Scientist: Which surface of the target, an acyl-CoA thioester hydrolase from Bacillaceae, does this nanobody cover? Both chains are numbered sequentially, without antibody numbering.

Target: MHKTTSRIQIRYGETDQMGVVYHANYVIYLEIGRTDFLASLGFKYNEMEESGYVSPVLSIDVHYKKALRYGDTATVYTWLEAYDGLKMTYGYTIVNENGETAVAAKSVHLCVTREGFRPVRVRTAFPELNKAYKLVLEGDA

Starting binder: EVQLVESGGGLVQTGDSLRLSCAASGSDSPFLVMAWFRQAPGKQRELVARVYLRGLTFYADFAKVRFTISRDTAKQTVYLQMSSLRPEDTAVYYCAVIENPNYYWGQGTQVTVSS

Co-folded model of the target and the binder:
Amino acid sequence: MHKTTSRIQIRYGETDQMGVVYHANYVIYLEIGRTDFLASLGFKYNEMEESGYVSPVLSIDVHYKKALRYGDTATVYTWLEAYDGLKMTYGYTIVNENGETAVAAKSVHLCVTREGFRPVRVRTAFPELNKAYKLVLEGDA
Amino acid sequence: EVQLVESGGGLVQTGDSLRLSCAASGSDSPFLVMAWFRQAPGKQRELVARVYLRGLTFYADFAKVRFTISRDTAKQTVYLQMSSLRPEDTAVYYCAVIENPNYYWGQGTQVTVSS
């Protein structure tokens, strides 16, 4: 399974009054990981947008296990959990410096036209991305 | 550190073929993606082709018919076979590898196609 890593240096502004990362900021870390996952396959998110398609989030499922604090370095592991040609499900773990899981998450995404937000198959919008996703989902990339 | 060394560039005539090579070093694991880009004078650098570790390829529209990308994973080397060269193919050709999530670039090799 192709997994990408993204390093996050926790900043003071991302923490709450107790000195831990405010829960909403973990969603931003997931986005960083997802962007790096696309880049690892040679794709830039803005190419999709320039070609007339966008990828809205349908759902995010986040499980908080351990706190992260200002000054910590966290690692986001990102992979393609499922792909059916229409929906993309990404899996994530965020780990602390000791390799302990701070967050486990999944997100579900759709490819839609930029104008009108009509669902499209990835094969139609981005045939090369479709091939790359099938390749990495098979676990031998 | 990742290092890329391109070779095979030169001056050729319209209609000729040319094979570019790029040897990558500085990683203990094979690169998932290796690629060729080019930059003509006064233009932005553009993708020519990329090849994945398991052989999946992607080509820019201008390259689909005349160019072939391939790789030798054991040598960590990527090739670009260019056929039926035209003056508009004149550019510096850059080798690239992607190592999560960064691109690493070679110094480039000049290809000049005379009419």

Colleague: The modelled site spans two helical stretches, an adjoining loop and the N-terminal strand. All structures and binding effects here are computed, with none tested experimentally.

Scientist: Can I order L56→K, in the binder's CDR2, without worrying about losing binding?

Colleague: No, binding likely drops. A hydrophobic side chain becomes charged, but neither version has a reliable pose to explain the loss. The start remains the running best, on which the next step builds.

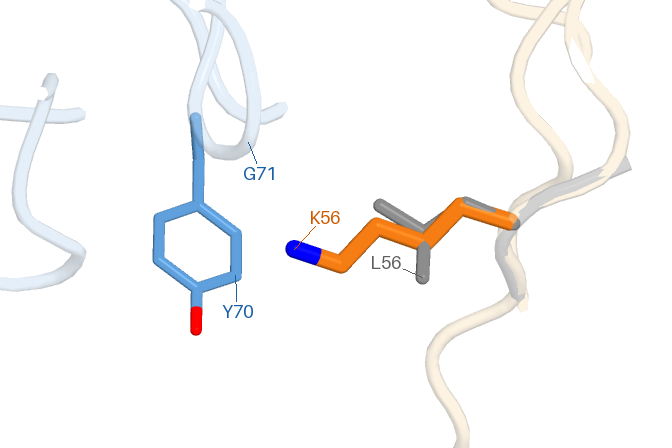
L56→K near target Y70 and G71, with the old binder overlaid on the new pose (old side chain gray, new orange, target blue). The close-ups each come from a single predicted structure, whose polar contacts are dashed; the discussion ignores those that don't recur across predictions.

Scientist: Would you expect N100→S/Y103→H, in CDR3, to destabilise the complex?

Colleague: Yes, it is likely destabilised, so neither is kept. Both side chains shrink, but the binder's placement is too uncertain to say why that hurts.

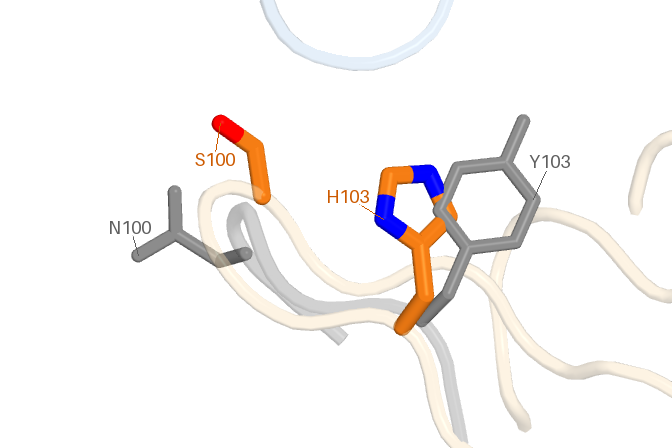
N100→S/Y103→H, with the old binder overlaid on the new pose and no target residue close enough to draw.

Scientist: Tell me what L53→V/L56→F does to affinity.

Colleague: It lowers predicted affinity, so we keep the start. One CDR2 leucine shortens and the other turns aromatic, again without dependable contacts to interpret.

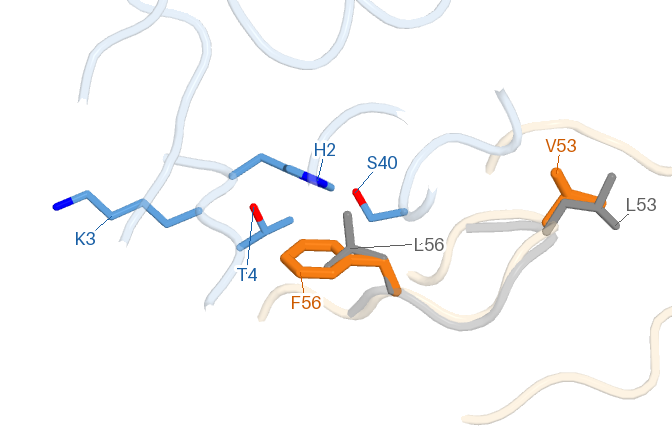
L53→V/L56→F near target H2, K3, T4 and S40, with the old binder overlaid on the new pose.

Scientist: Can I order P101→V/N102→D without risking binding?

Colleague: Yes, binding should improve greatly, making this the running best. A defined pose emerges, with V101 in CDR3 against target D36, while binder D102 finds no lasting partner. Removing proline's ring may let the loop fit better, though this step cannot separate the two replacements.

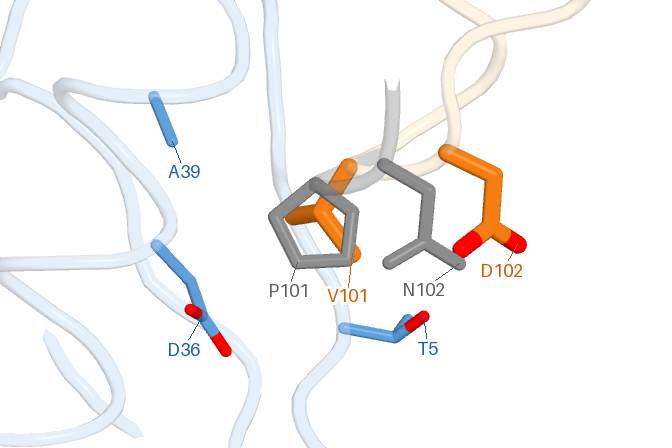
P101→V/N102→D with target T5, D36 and A39.

Scientist: Would L32→M, in CDR1, destabilise that complex?

Colleague: No, it is likely stabilised, and M32 joins the running best. Like leucine, methionine rests against target H2, but binder positions 32 and 53 both lose contact with target A141. Meanwhile, binder R54 gains a hydrogen bond to the backbone of target L135. The flexible, unbranched methionine may let the binder settle differently.

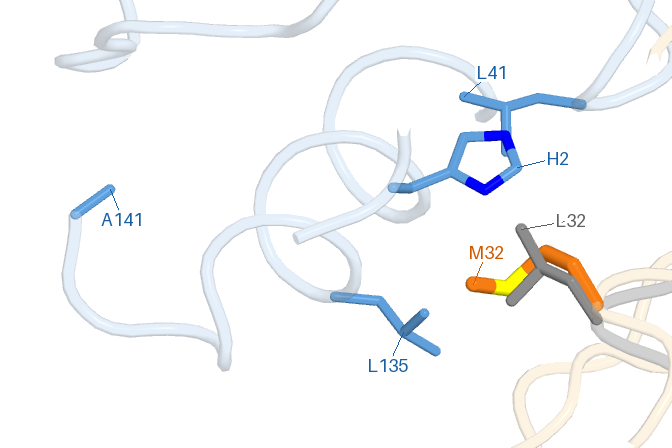
L32→M with target H2, L41, L135 and A141.

Scientist: What does R54→L/N100→Y do to affinity?

Colleague: It lowers predicted affinity sharply, and the pair is dropped. Binder R54 lies against target L135 and bonds to its backbone, while binder N100 hydrogen-bonds to both backbone and side chain of target T5. The variant has no dependable pose. Leucine's side chain cannot hydrogen-bond and tyrosine may be too bulky, so either could be responsible.

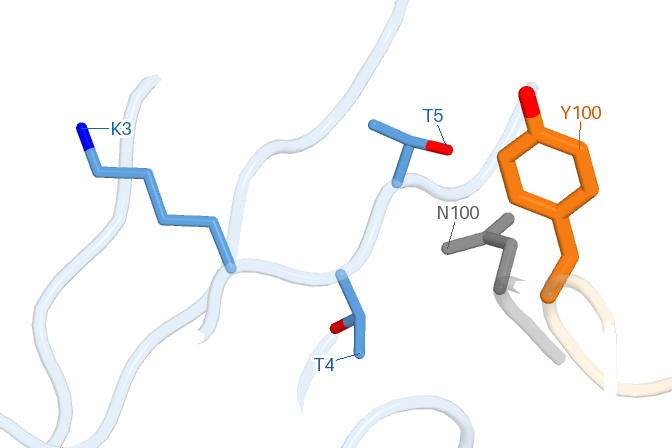
N100→Y with target K3, T4 and T5.

Scientist: Can I order Y52→N, in CDR2, and keep binding?

Colleague: No, binding likely drops steeply, so Y52 stays. It nestles against target L41 and A132 and hydrogen-bonds to the L41 backbone. With asparagine, the placement becomes uncertain. Asparagine can form hydrogen bonds too, but probably lacks the reach and broad ring that suit this nonpolar patch.

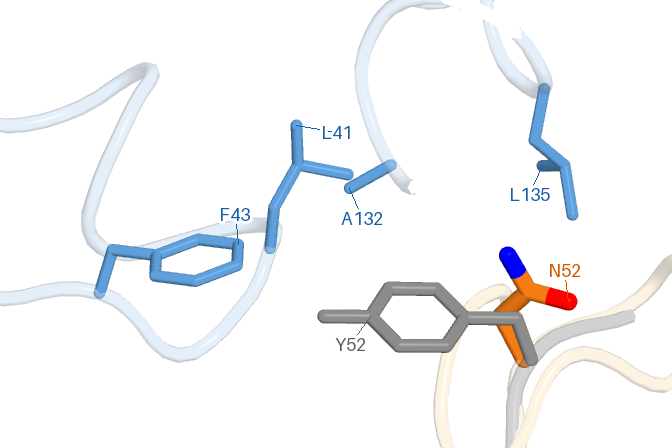
Y52→N overlaid on the earlier pose, with target L41, F43, A132 and L135.

Scientist: Would you expect M32→Q/L56→V to destabilise the complex?

Colleague: Yes, probably severely, so neither is retained. Binder M32 contacts target H2, and binder L56 lies across target K131, A132 and L135. The variant cannot be placed reliably. Glutamine adds polarity and valine shortens reach, and either might weaken that packing.

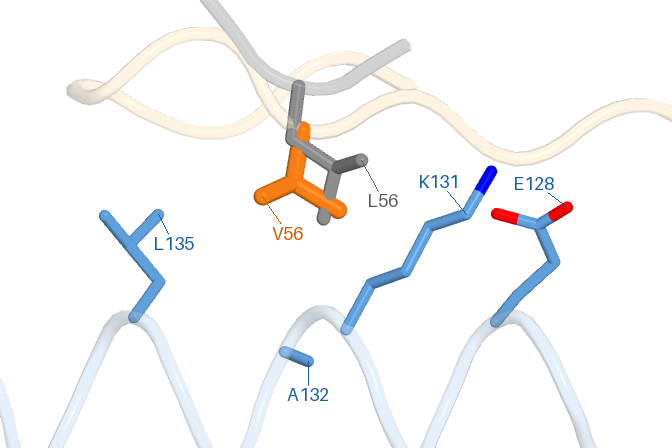
L56→V with target E128, K131, A132 and L135.

Scientist: Tell me what reverting with V101→P does to affinity.

Colleague: It lowers computed affinity greatly, so valine stays. Valine touches target T4 and D36, whereas proline keeps only D36. CDR2 suffers too: R50 loses its salt bridge to target E128, L56 leaves target A132, and F58 leaves target K131. This isolates position 101 as important, and suggests that proline's constrained backbone shifts the whole binder.

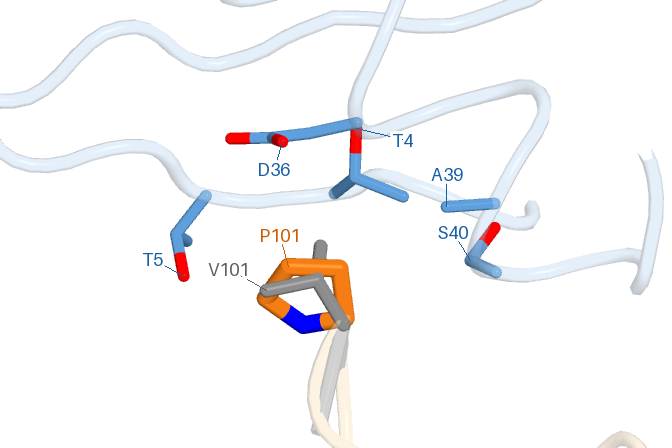
V101→P with target T4, T5, D36, A39 and S40.

Scientist: Can I order I98→S/Y103→L without losing binding?

Colleague: No, binding likely falls a long way, and we leave both behind. In CDR3, I98 sits against target S40 and Y103 grazes target G42. Afterwards there is no trustworthy pose. Losing isoleucine's bulk is a plausible cause, but so is losing the aromatic ring.

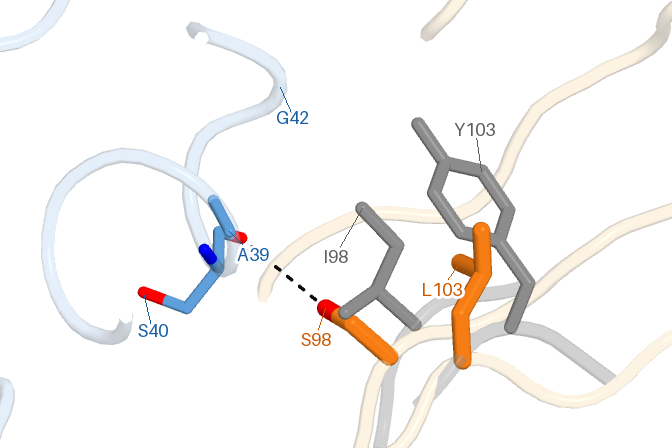
I98→S/Y103→L with target A39, S40 and G42.

Scientist: Would L56→F/N100→T destabilise the complex?

Colleague: Yes, a large destabilisation is predicted, leaving the running best unchanged. The pose becomes uncertain. Phenylalanine may fit poorly where leucine meets the target helix around A132, and threonine may not reproduce asparagine's hydrogen bonds to target T5. Their shares are unresolved.

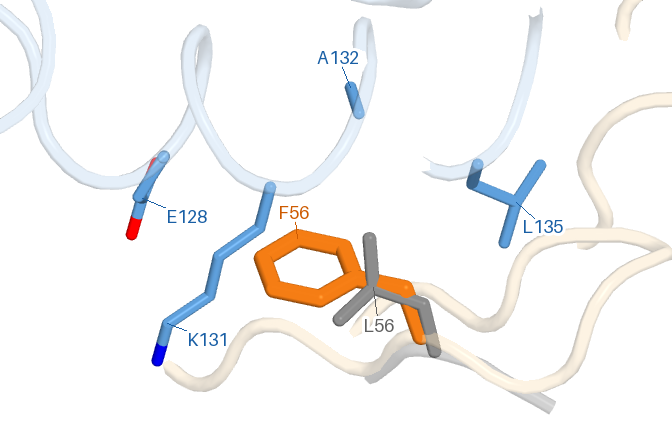
L56→F overlaid on the earlier pose, with target E128, K131, A132 and L135.

Scientist: What happens to affinity with R50→V/L56→S?

Colleague: It is expected to fall heavily, so both are discarded. Binder R50 pairs with target E128 and hydrogen-bonds to the backbone of target G42, linking helix and loop. Valine's side chain can do neither, and serine offers little of leucine's packing surface. Either could explain why no clear pose remains.

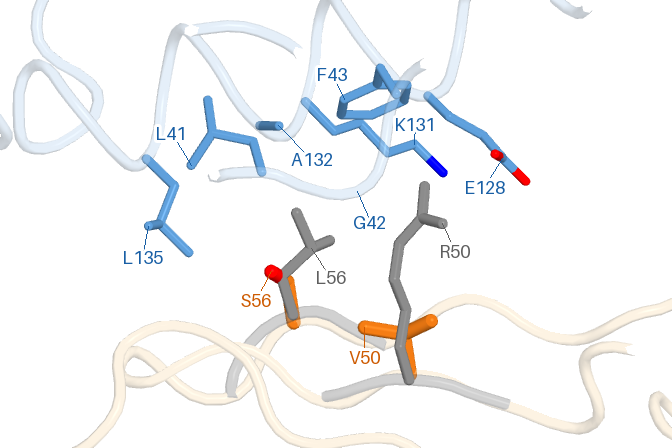
R50→V/L56→S overlaid on the earlier pose, with target residues including G42, E128, K131 and L135.

Scientist: Can I order R54→K/V101→P without worrying about binding?

Colleague: No, binding likely drops sharply, and the pair is set aside. Lysine still touches target L135 but loses the backbone hydrogen bond. Proline keeps target D36 and loses target T4, which binder N100 now contacts. Proline alone already causes a large predicted loss, so this says little about lysine.

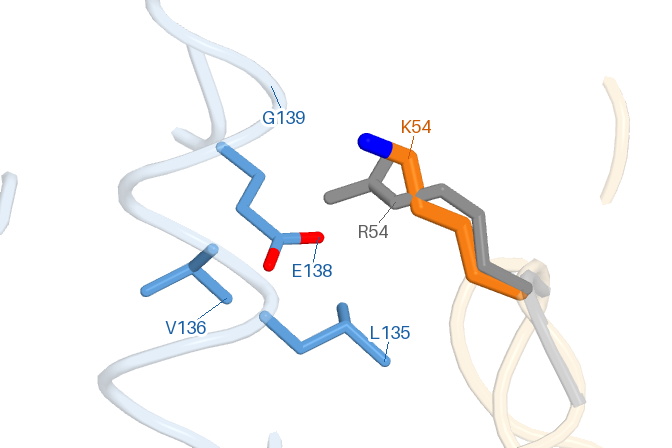
R54→K with target L135, V136, E138 and G139.

Scientist: Would you expect N100→G to destabilise the complex?

Colleague: Yes, it is likely destabilised, so N100 stays. Glycine gives up the packing and hydrogen bonds at target T5 and merely brushes target S40. Asparagine's amide, both a donor and an acceptor, seems well suited to holding that strand.

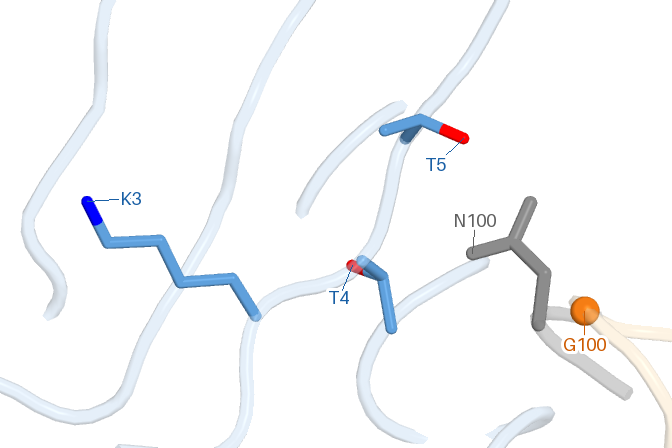
N100→G with target K3, T4 and T5.

Scientist: Tell me what M32→N/R54→D does to affinity.

Colleague: It greatly lowers modelled affinity, so neither carries forward. Contacts with target H2 and L135 give way to an unresolved pose. Both side chains shorten, and aspartate cannot donate arginine's hydrogen bond. Its negative charge might also be unwelcome near target E138, though neither replacement is isolated.

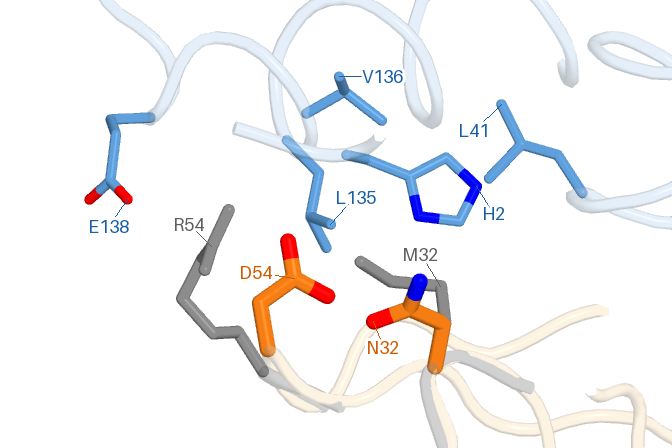
M32→N/R54→D overlaid on the earlier pose, with target H2, L41, L135, V136 and E138.

Scientist: Can I order N100→Y/Y103→F and preserve binding?

Colleague: No, a major loss is likely, and the running best stands. The variant has no settled placement. Tyrosine probably disrupts the bonding to target T5, while phenylalanine removes a hydroxyl from the residue skimming target G42. Both Y100 variants fare badly, but each includes another replacement.

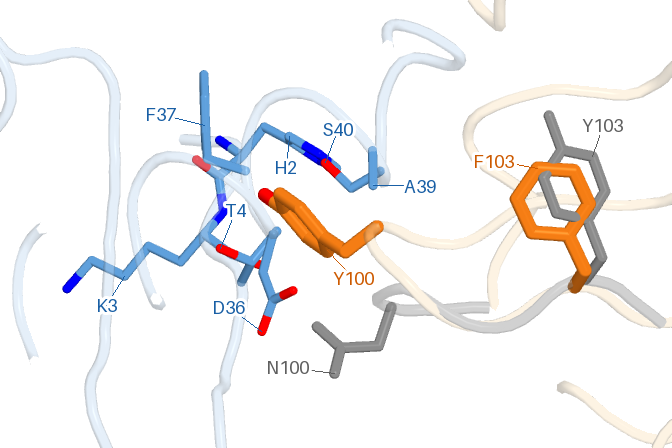
N100→Y/Y103→F overlaid on the earlier pose, with target residues including T4, D36 and S40.

Scientist: Would L56→S alone destabilise the complex?

Colleague: Yes, the predicted destabilisation is large, so leucine stays. Where leucine covers target K131, A132 and L135, serine only grazes K131. The binder also loses R50's salt bridge to target E128, R54's bond to target L135 and F58's contact with target K131. Leucine's hydrophobic bulk appears to seat CDR2 on this helix, supporting its neighbours.

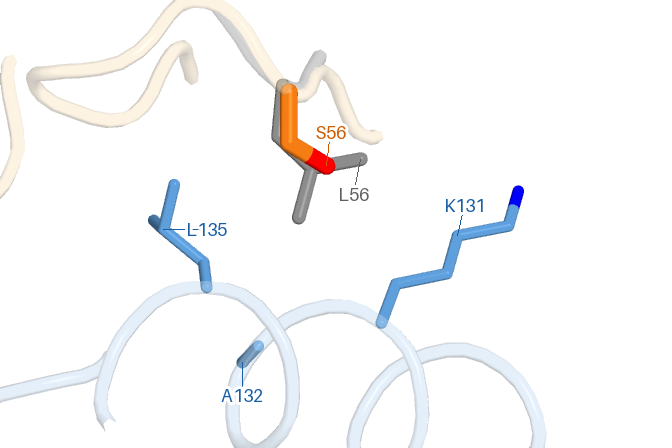
L56→S with target K131, A132 and L135.

Scientist: What does R54→K/Y103→W do to affinity?

Colleague: It raises predicted affinity, giving a new running best. Lysine stays against target L135 without arginine's backbone hydrogen bond, and tryptophan, like tyrosine, only skims target G42. These contacts don't explain the gain, and neither replacement can take sole credit.

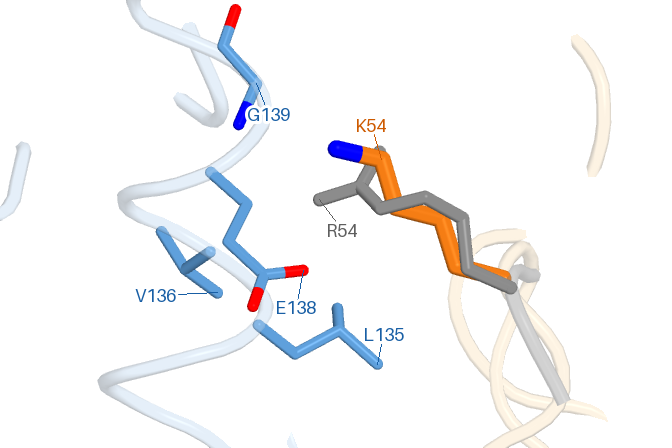
R54→K beside target L135, V136, E138 and G139.

Scientist: Which design is best overall?

Colleague: The one carrying L32→M/R54→K/P101→V/N102→D/Y103→W. It has a confidently modelled interface and is predicted to bind far better than the start.

Final binder: EVQLVESGGGLVQTGDSLRLSCAASGSDSPFMVMAWFRQAPGKQRELVARVYLKGLTFYADFAKVRFTISRDTAKQTVYLQMSSLRPEDTAVYYCAVIENVDWYWGQGTQVTVSS

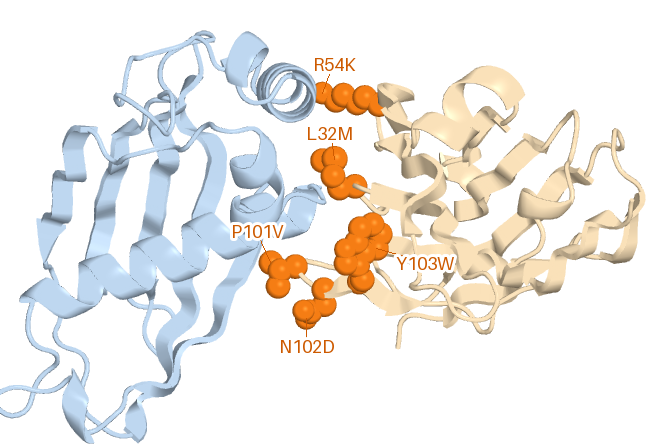
The final complex, with the target pale blue, the binder pale orange and side chains that differ from the start as orange spheres.

Scientist: So what does this target want from a binder?

Colleague: The predictions favor hydrophobic packing flanked by polar contacts. In CDR2, that means leucine at 56 on target K131, A132 and L135, and tyrosine at 52 reaching target L41 and its backbone. Beside them, binder R50 supplies a positive charge for target E128, and binder F58 adds packing. In CDR3, they favor asparagine at 100 for hydrogen bonds to target T5, and valine at 101 against target T4 and D36. In CDR1, methionine is preferred to leucine at 32, next to target H2. Binder K54 with W103 is supported only as a pair, and the case for keeping R50 and I98 also rests on paired replacements.

Above all, the predictions favor avoiding proline at 101, small polar side chains at 52 or 56, and loss of the amide at 100.